The target, an EthD family reductase from Rhodocyclales (possibly one domain of it): MIKVTVMYPYVFGSRFDSEYYLCRHVPMVKKLLGDDLKRIDVDFGLVVDGCMQPEFSVMGHLHFESVEAFKASFGPHADMIQGDIQNYTDLIPKLQVSEIRALV

The starting binder, a helical miniprotein of 89 residues: QSEREAARERIRIGRRAARVMRRALKRPSRRLKEAVQDLMVEFQRSLLSPENFEEMKRRYAEARARGLSAMEAWLEALERMIEVLEREL

A model of the two together, with the target as the first chain:
Amino acid sequence: MIKVTVMYPYVFGSRFDSEYYLCRHVPMVKKLLGDDLKRIDVDFGLVVDGCMQPEFSVMGHLHFESVEAFKASFGPHADMIQGDIQNYTDLIPKLQVSEIRALV
Amino acid sequence: QSEREAARERIRIGRRAARVMRRALKRPSRRLKEAVQDLMVEFQRSLLSPENFEEMKRRYAEARARGLSAMEAWLEALERMIEVLEREL
């Protein structure tokens, strides 16, 4: 099982339309990717002691069986999914692909 | 003395961001926009105080209210903050 984390850096004054993201963008991604997308979590960054702002304002965590499954599922829809970003933010997201491992 | 070294480093980061922003304003590209974003993240991490951070946000908002683009407003706010940091040395 792997996780694709899409991270939107915090930059002051930048816009992130969270209603569009949660109510339009994420549902579109779920529909396009179908059963290949095993789970999606969306996180909004918090301000904690010693910090003025979070490092990332928003993170989307998408779960797939494997990197190959992610590429095969996402690839045909990349233009539509990535083209929708401008509808909710002018930020350029950062991406990390990770292996999910249990802690013992 | 390490406080002054940190302040000088913040000014260097800010000046580099301003140079890249000026280039991006003249010849826009996705790569320059991403570079500006990364430099702004670096500069925000380096701010000395909550007061300075709030001042930058206020100046950005004022520039946007005057009709400046996001990049132009960032550049103006950044240049003003560099002046503040230089005076505090």

The site on the target is mostly loops. One stretch presents Tyr10, Val11, Phe12 and Gly13, another Met52, Gln53 and Glu55, and a third Asp90, Leu91 and Ile92, while Pro9 and Lys94 lie in strands. The binder meets this surface with helices 2 and 3, and with Trp74 from helix 4. Every structure here is computed, and every verdict on binding comes from a predicted score for the interface, not from a measurement. Each round changes binder residues in the baseline, the best design so far, and is judged against it.

Round 1. What does Met56→Arg + Tyr60→Asn do? Both residues sit in helix 3 and pack against the target's Phe12, and Tyr60 also rests on Gly13 and hydrogen-bonds to its backbone.

Result: The modelled interface deteriorates sharply, and the binder cannot be placed with confidence. Charged and short polar side chains probably make a poor cover for the phenyl ring, though their separate effects are unknown.

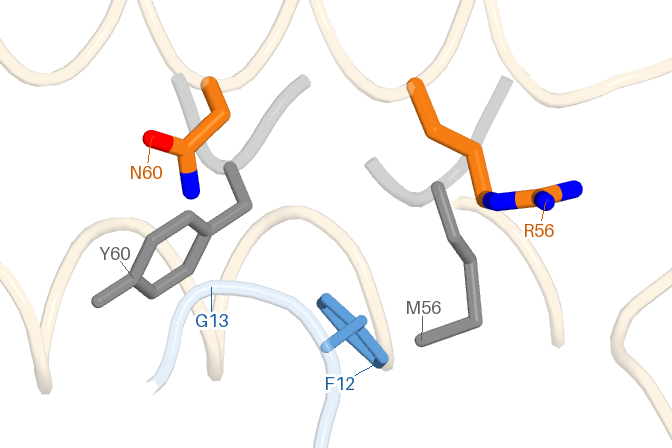
Met56→Arg + Tyr60→Asn near the target's Phe12 and Gly13, with the variant laid onto the baseline's pose and, as in all close-ups, old side chains gray, new ones orange and target residues blue. The close-ups each come from a single predicted structure, whose polar contacts are dashed; a bond that most other predictions lack is treated as absent in the text.

Round 2. How does Gln44→Arg fare? From helix 2, Gln44 hydrogen-bonds to the backbone of the target's Tyr10 and Phe12 and packs against both, as well as Val11.

Result: The variant underperforms in silico. Arg44 loses the hydrogen bonds and only grazes the target's Tyr10, Gln53, Pro54 and Glu55. A glutamine amide can both donate and accept hydrogen bonds, and the longer, donor-only arginine apparently cannot match its fit to this backbone.

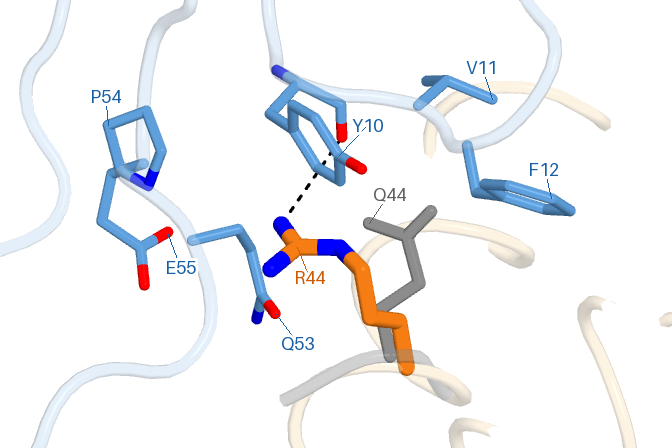
Gln44→Arg among the target's Tyr10, Val11, Phe12, Gln53, Pro54 and Glu55.

Round 3. What follows from Asp38→Phe + Phe53→Val + Lys57→Ile? Asp38, in helix 2, forms a salt bridge with the target's Lys94. In helix 3, Phe53 packs against the target's Tyr10, Phe12, Met52 and Gln53, and Lys57 lies against Phe12.

Result: This design is far inferior by the score. Ile57 still meets Phe12, but neither Phe38 nor Val53 holds a lasting contact. The binder also loses Glu34's salt bridge to Lys94 and Tyr60's hydrogen bond to Gly13, so the damage seems spread across the site.

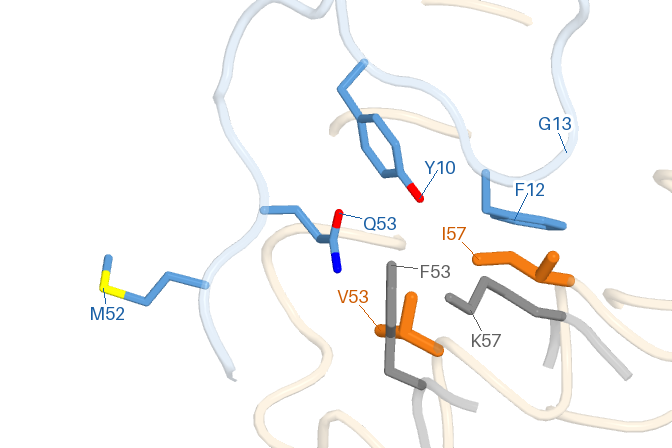
Phe53→Val + Lys57→Ile with the target's Tyr10, Phe12, Gly13, Met52 and Gln53.

Round 4. What about Pro50→Leu + Phe53→Ile? Pro50, early in helix 3, packs against the target's Met52, which Phe53 touches along with Tyr10, Phe12 and Gln53.

Result: The modelled interface holds about level, and the baseline stays. Leu50 keeps the Met52 contact, while Ile53 merely brushes the target's Tyr10 and Gln53, and the binder's Lys33 loses its hydrogen bond to Asp90 and its packing on Ile92. The contacts do not explain why these losses cost so little.

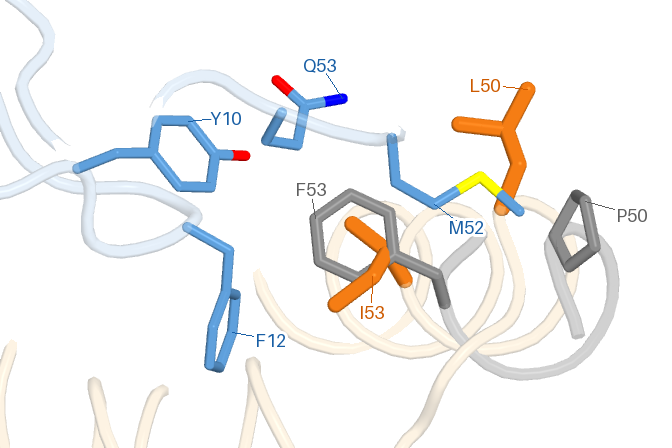
Pro50→Leu + Phe53→Ile with the target's Tyr10, Phe12, Met52 and Gln53.

Round 5. What comes of Gln37→Asn + Asp38→Val + Tyr60→His? Gln37, in helix 2, packs against the target's Ile92 and hydrogen-bonds to its backbone. Asp38 pairs with Lys94, and Tyr60 covers Phe12 and Gly13.

Result: The variant underperforms badly in silico, with no reliable placement on the target. Valine cannot form a salt bridge, and the other replacements have shorter reach, so several anchors may weaken together.

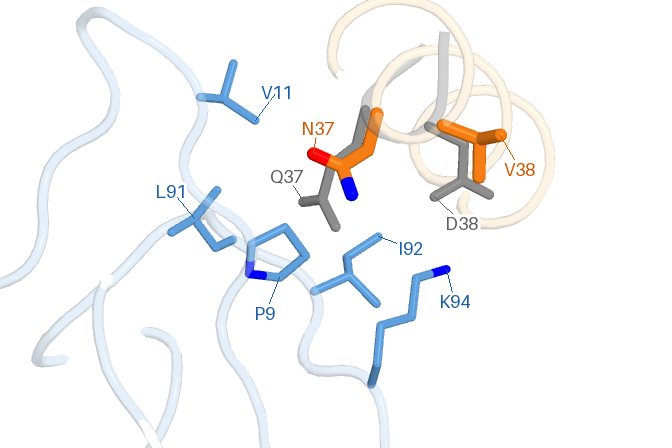
Gln37→Asn + Asp38→Val near the target's Val11, Ile92 and Lys94, with the variant laid onto the baseline's pose.

Round 6. How does helix 2 respond to Glu34→Tyr + Arg45→Tyr? Glu34 packs against the target's Ile92 and forms a salt bridge with Lys94, while Arg45 forms one with Glu55.

Result: By the score, the design is much inferior. Tyr34 still meets Ile92, Tyr45 only skims the target's Gln53 and Pro54, and the binder's Arg30 stops packing on Ile92. Neutral rings probably cannot make up for the lost charge pairs.

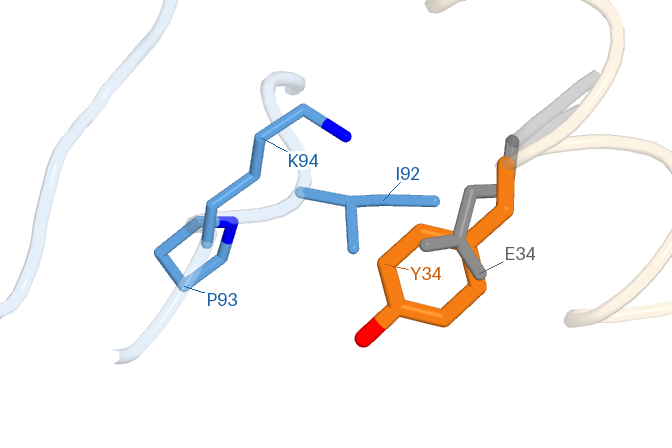
Glu34→Tyr beside the target's Ile92, Pro93 and Lys94.

Round 7. What is the effect of Asp38→Glu? The change adds a methylene group to an acid that pairs with the target's Lys94.

Result: The modelled interface improves, and Glu38 joins the baseline. It keeps the salt bridge, although Glu34 gives up its own and Arg30 no longer packs on Ile92. The longer acid may reach the lysine more comfortably here, but the contacts alone do not account for the gain.

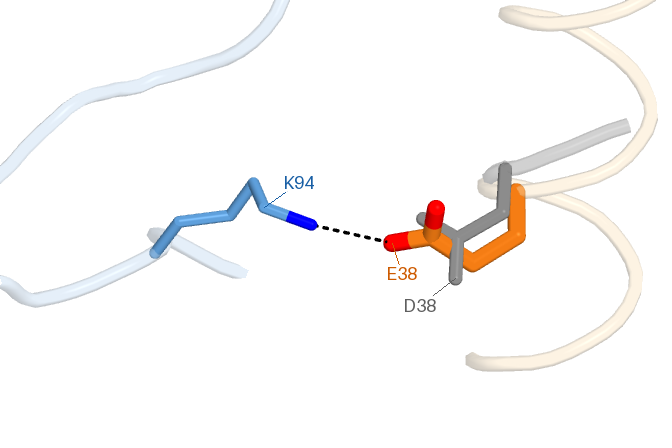
Asp38→Glu facing the target's Lys94.

Round 8. Where does Arg30→Lys + Tyr60→Asp lead? Arg30, in helix 2, now only grazes the target's Ile92. Tyr60 packs on Phe12 and Gly13 and bonds to the latter's backbone.

Result: This pair underperforms in silico. Lys30 makes no lasting contact, and Asp60 keeps only Phe12. The binder's Arg64 takes over the Gly13 contacts, while Lys33 lets go of Asp90 and Ile92. A small acid is plausibly a poor substitute for a ring beside Phe12, even with Arg64's help.

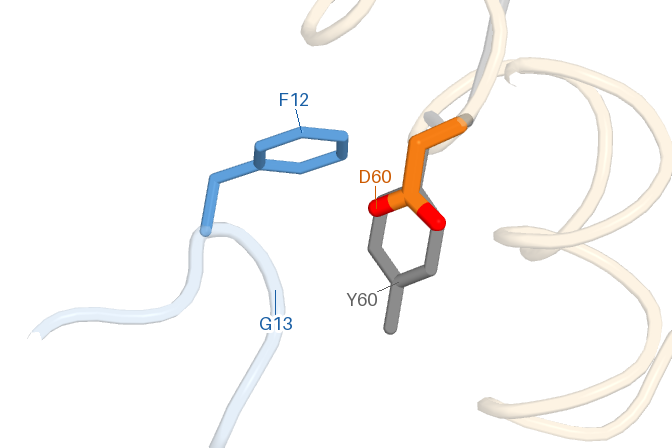
Tyr60→Asp beside the target's Phe12 and Gly13.

Round 9. What does Lys57→Ile do by itself? Lys57 lies against the target's Phe12.

Result: The modelled interface deteriorates severely, and no trustworthy pose emerges. Lysine's flexible hydrocarbon stem may suit the ring better than a stiff, branched side chain does. This change could explain much of round 3, although Ile57 still touches Phe12 there.

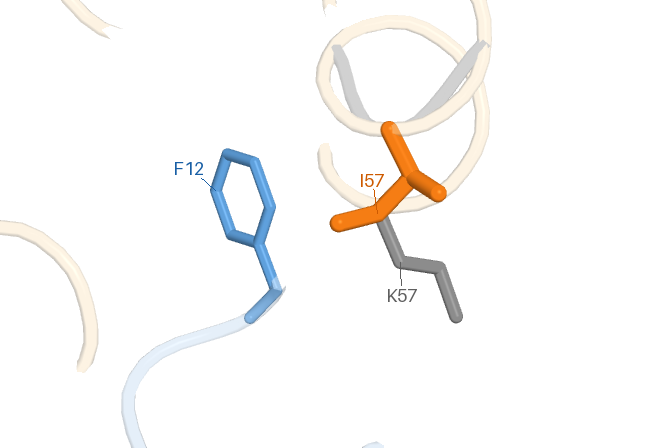
Lys57→Ile near the target's Phe12, with the variant laid onto the baseline's pose.

Round 10. How does Val36→Leu + Gln44→Ser + Phe53→Gln compare? Val36, in helix 2, has no regular target partner. Gln44 bonds to the backbone of the target's Tyr10 and Phe12, and Phe53 packs on Phe12, Met52 and Gln53.

Result: It is far inferior by the score. Leu36 stays clear of the target, Ser44 touches Tyr10 but keeps only the bond to Phe12, and the binder's new Gln53 touches Phe12 alone. Trp74 gains contacts with Gly13, but Pro50 loses Met52, and Tyr60 loses its Phe12 packing and Gly13 bond. The smaller side chains seem to loosen the fit around these loops.

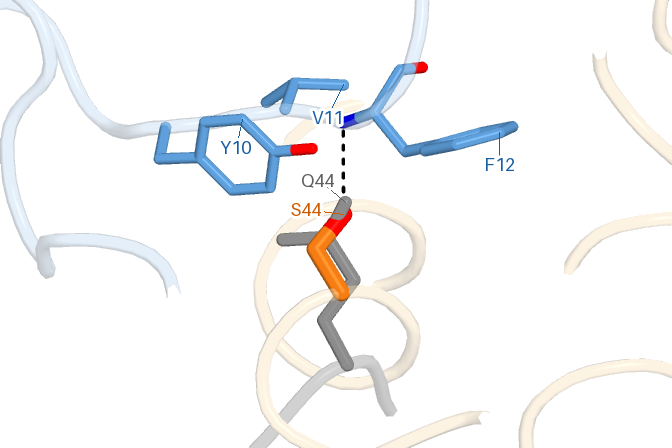
Gln44→Ser with the target's Tyr10, Val11 and Phe12.

Round 11. What happens with Met40→Gln + Glu88→Arg? Met40, in helix 2, packs against the target's Val11. Glu88, in helix 4, has no consistent contact with the target.

Result: The variant outperforms the baseline in silico, and both changes are carried forward. Gln40 still packs on Val11, and Arg88 remains out of contact. Phe53 regains Tyr10, while Gln44 loses Val11. Glutamine offers similar length with a polar tip, and Arg88 may act through the binder's overall charge, but neither can be credited alone.

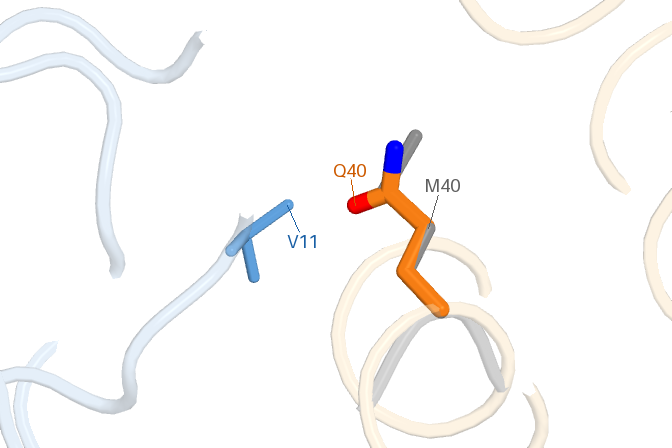
Met40→Gln beside the target's Val11.

Round 12. What does Gln37→Asn + Leu48→Ser + Tyr60→Leu bring? Gln37 holds the target's Ile92, Tyr60 covers Phe12 and Gly13, and Leu48, in the loop between helices 2 and 3, lightly touches Met52.

Result: The modelled interface deteriorates greatly. Asn37 and Ser48 keep their predecessors' contacts, but Leu60 retains only Phe12, and Phe53 loses Tyr10. New contacts from Lys33 to Asp90, Gln44 to Val11 and Leu47 to Phe12 do not compensate. Leucine's side chain cannot hydrogen-bond to Gly13, which is one likely cost.

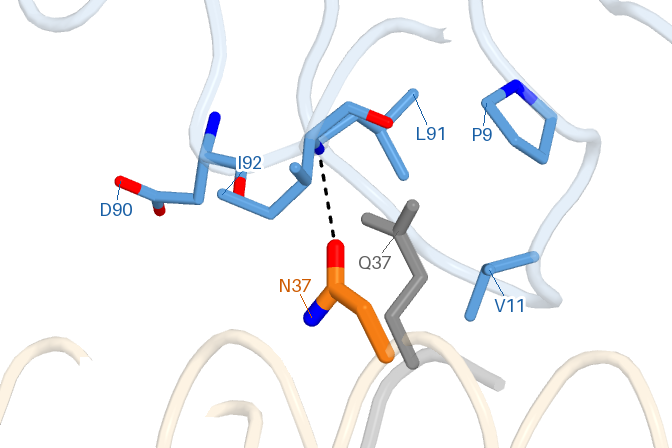
Gln37→Asn with the target's Val11, Asp90, Leu91 and Ile92.

Round 13. What difference does Lys33→Leu make? Lys33, in helix 2, hydrogen-bonds to the backbone of the target's Asp90 and packs against Ile92.

Result: The two designs are about equal by the score, so the change is not kept. Leu33 loses the hydrogen bond and only brushes Ile92. That bond seems dispensable, perhaps because water competes well for a flexible lysine.

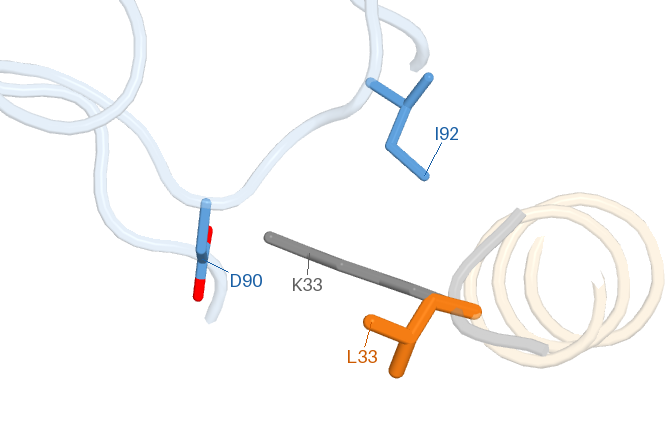
Lys33→Leu beside the target's Asp90 and Ile92.

Round 14. How does Glu34→Val + Gln40→Gly + Pro50→Phe turn out? These residues pack against the target's Ile92, Val11 and Met52, respectively.

Result: The design underperforms by a wide margin in silico. Val34 still meets Ile92, Gly40 loses Val11, and Phe50 settles on the target's Cys51 instead of Met52. Glycine removes the packing side chain and tends to destabilize a helix from within, making it a plausible but unproven cause.

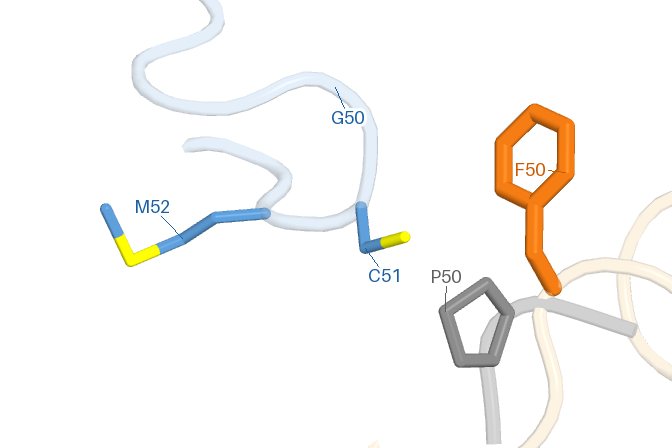
Pro50→Phe near the target's Gly50, Cys51 and Met52.

Round 15. What is the outcome of Lys33→Leu + Glu38→Asp + Leu48→Gly? Lys33 touches the target's Asp90 and Ile92, Glu38 pairs with Lys94, and Leu48 grazes Met52.

Result: This design is superior by the score and becomes the baseline. Asp38 keeps the salt bridge, while Leu33 and Gly48 lightly touch Ile92 and Met52, respectively. The contacts offer no clear explanation. Leu33 alone is neutral and Asp38 reverses an earlier gain, so glycine may be easing the loop's turn, though it is never tested by itself.

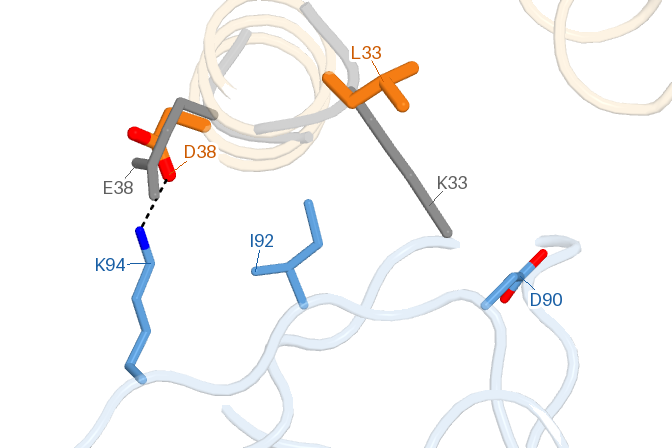
Lys33→Leu + Glu38→Asp with the target's Asp90, Ile92 and Lys94.

Round 16. What does Glu34→Ile + Gln37→Val + Gln44→Arg produce? Glu34 and Gln37 pack on the target's Ile92. Gln37 also bonds to its backbone, as Gln44 does to that of Tyr10 and Phe12.

Result: The modelled interface deteriorates steeply, leaving the binder's position uncertain. Arg44 is already costly alone, and removing the other glutamine probably leaves helix 2 poorly anchored to both loops.

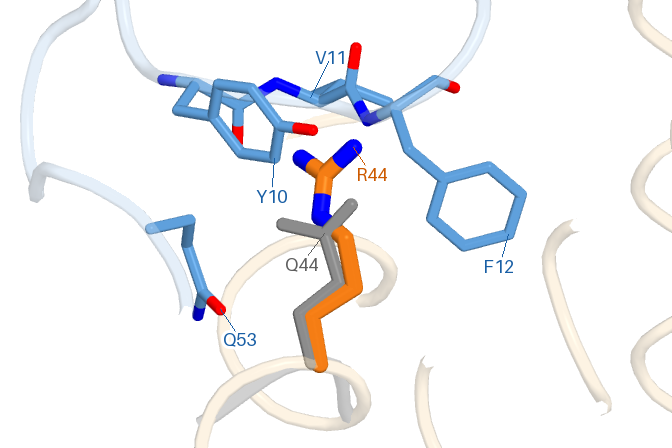
Gln44→Arg near the target's Tyr10, Val11, Phe12 and Gln53, with the variant laid onto the baseline's pose.

Round 17. What about Gln44→Ala? Gln44 packs against the target's Tyr10 and Phe12 and hydrogen-bonds to the backbone of each.

Result: The variant is inferior by the score. Ala44 makes only glancing contact with the target's Gln53, and the binder's Phe53 loses Tyr10. Since both a larger and a smaller residue underperform here, glutamine's particular reach and amide seem to matter.

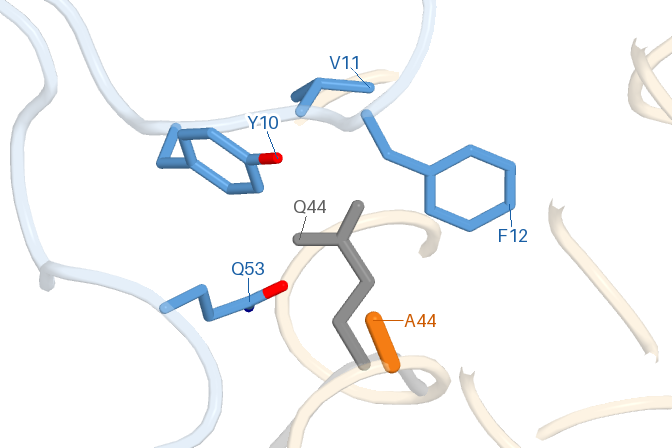
Gln44→Ala with the target's Tyr10, Val11, Phe12 and Gln53.

Round 18. What follows from Gln37→Glu + Tyr60→Arg? Gln37 and Tyr60 bond to the target's backbone at Ile92 and Gly13, respectively, and Tyr60 also packs on Phe12.

Result: The pair underperforms heavily in silico, and the binder adopts a different pose. Glu37 touches Ile92 without the hydrogen bond, and Arg60 forms a salt bridge with the target's Asp90. Losing both backbone anchors may be what lets the binder shift.

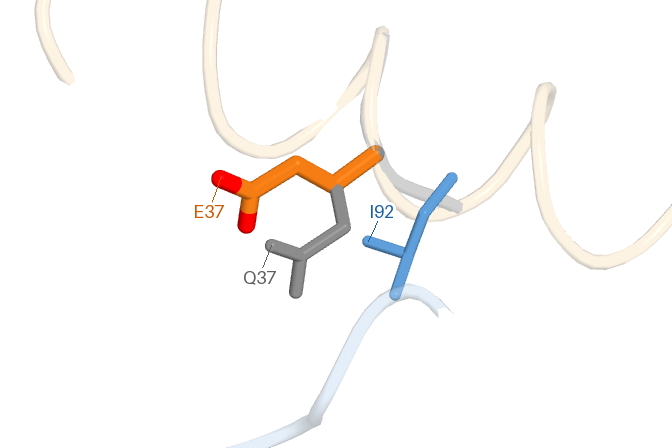
Gln37→Glu at the target's Ile92, with the baseline binder laid onto the new pose.

Round 19. How does Leu33→Tyr + Phe53→Met + Tyr60→Lys fare? Leu33 grazes the target's Ile92, Phe53 spans its Tyr10, Phe12, Met52 and Gln53, and Tyr60 covers Phe12 and Gly13.

Result: The modelled interface deteriorates. Tyr33 only brushes Ile92, and Lys60 reproduces tyrosine's contacts, including the hydrogen bond, but Met53 keeps only Phe12. Thinner aromatic packing may be responsible, although round 4 shows that Phe53 can be replaced without obvious cost in another combination.

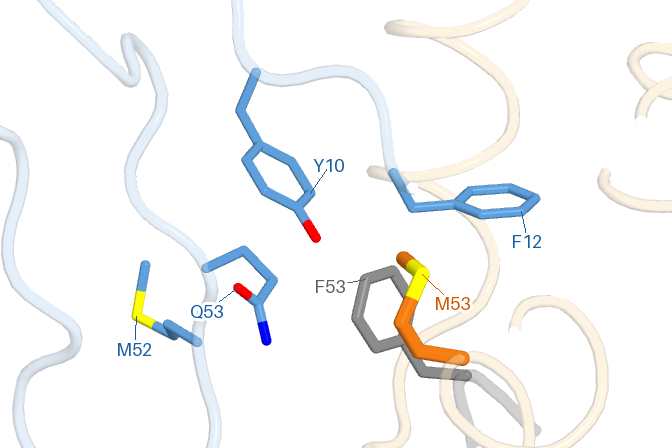
Phe53→Met with the target's Tyr10, Phe12, Met52 and Gln53.

The best design overall is the one from round 15: QSEREAARERIRIGRRAARVMRRALKRPSRRLLEAVQDLQVEFQRSLGSPENFEEMKRRYAEARARGLSAMEAWLEALERMIEVLERRL

It differs from the start by Lys33→Leu + Met40→Gln + Leu48→Gly + Glu88→Arg, with position 38 back at Asp. It is far superior to the start by the score, and its interface is predicted with confidence.

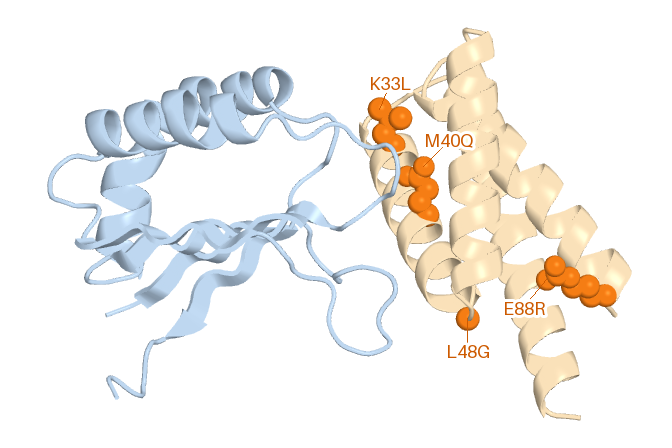
The final complex, with the target pale blue, the binder pale orange and side chains that differ from the start as orange spheres.

The predictions favor a binder that surrounds the target's Phe12 with rings and long side chains, here Phe53, Met56, Lys57, Tyr60 and Trp74. They also favor hydrogen bonds to the target's loop backbone: Gln44 to Tyr10 and Phe12, Trp74 to Phe12, Tyr60 to Gly13, and Gln37 to Ile92. Single changes support Gln44 and Lys57 most directly. Every design replacing Tyr60 or Gln37 underperforms, but always with other changes present, and Trp74 is untested.

Around this core, the preferred designs have an acid at binder position 38 for the target's Lys94 and Arg45 for Glu55. They also use Glu34 to pack on Ile92, a side chain of glutamine's length at 40 for Val11, and Pro50 for Met52. Position 33 appears tolerant, and glycine is accepted in the loop at 48. The predictions argue against isoleucine at 57, arginine or alanine at 44, and combinations that trade backbone hydrogen bonds or salt bridges for hydrophobic bulk.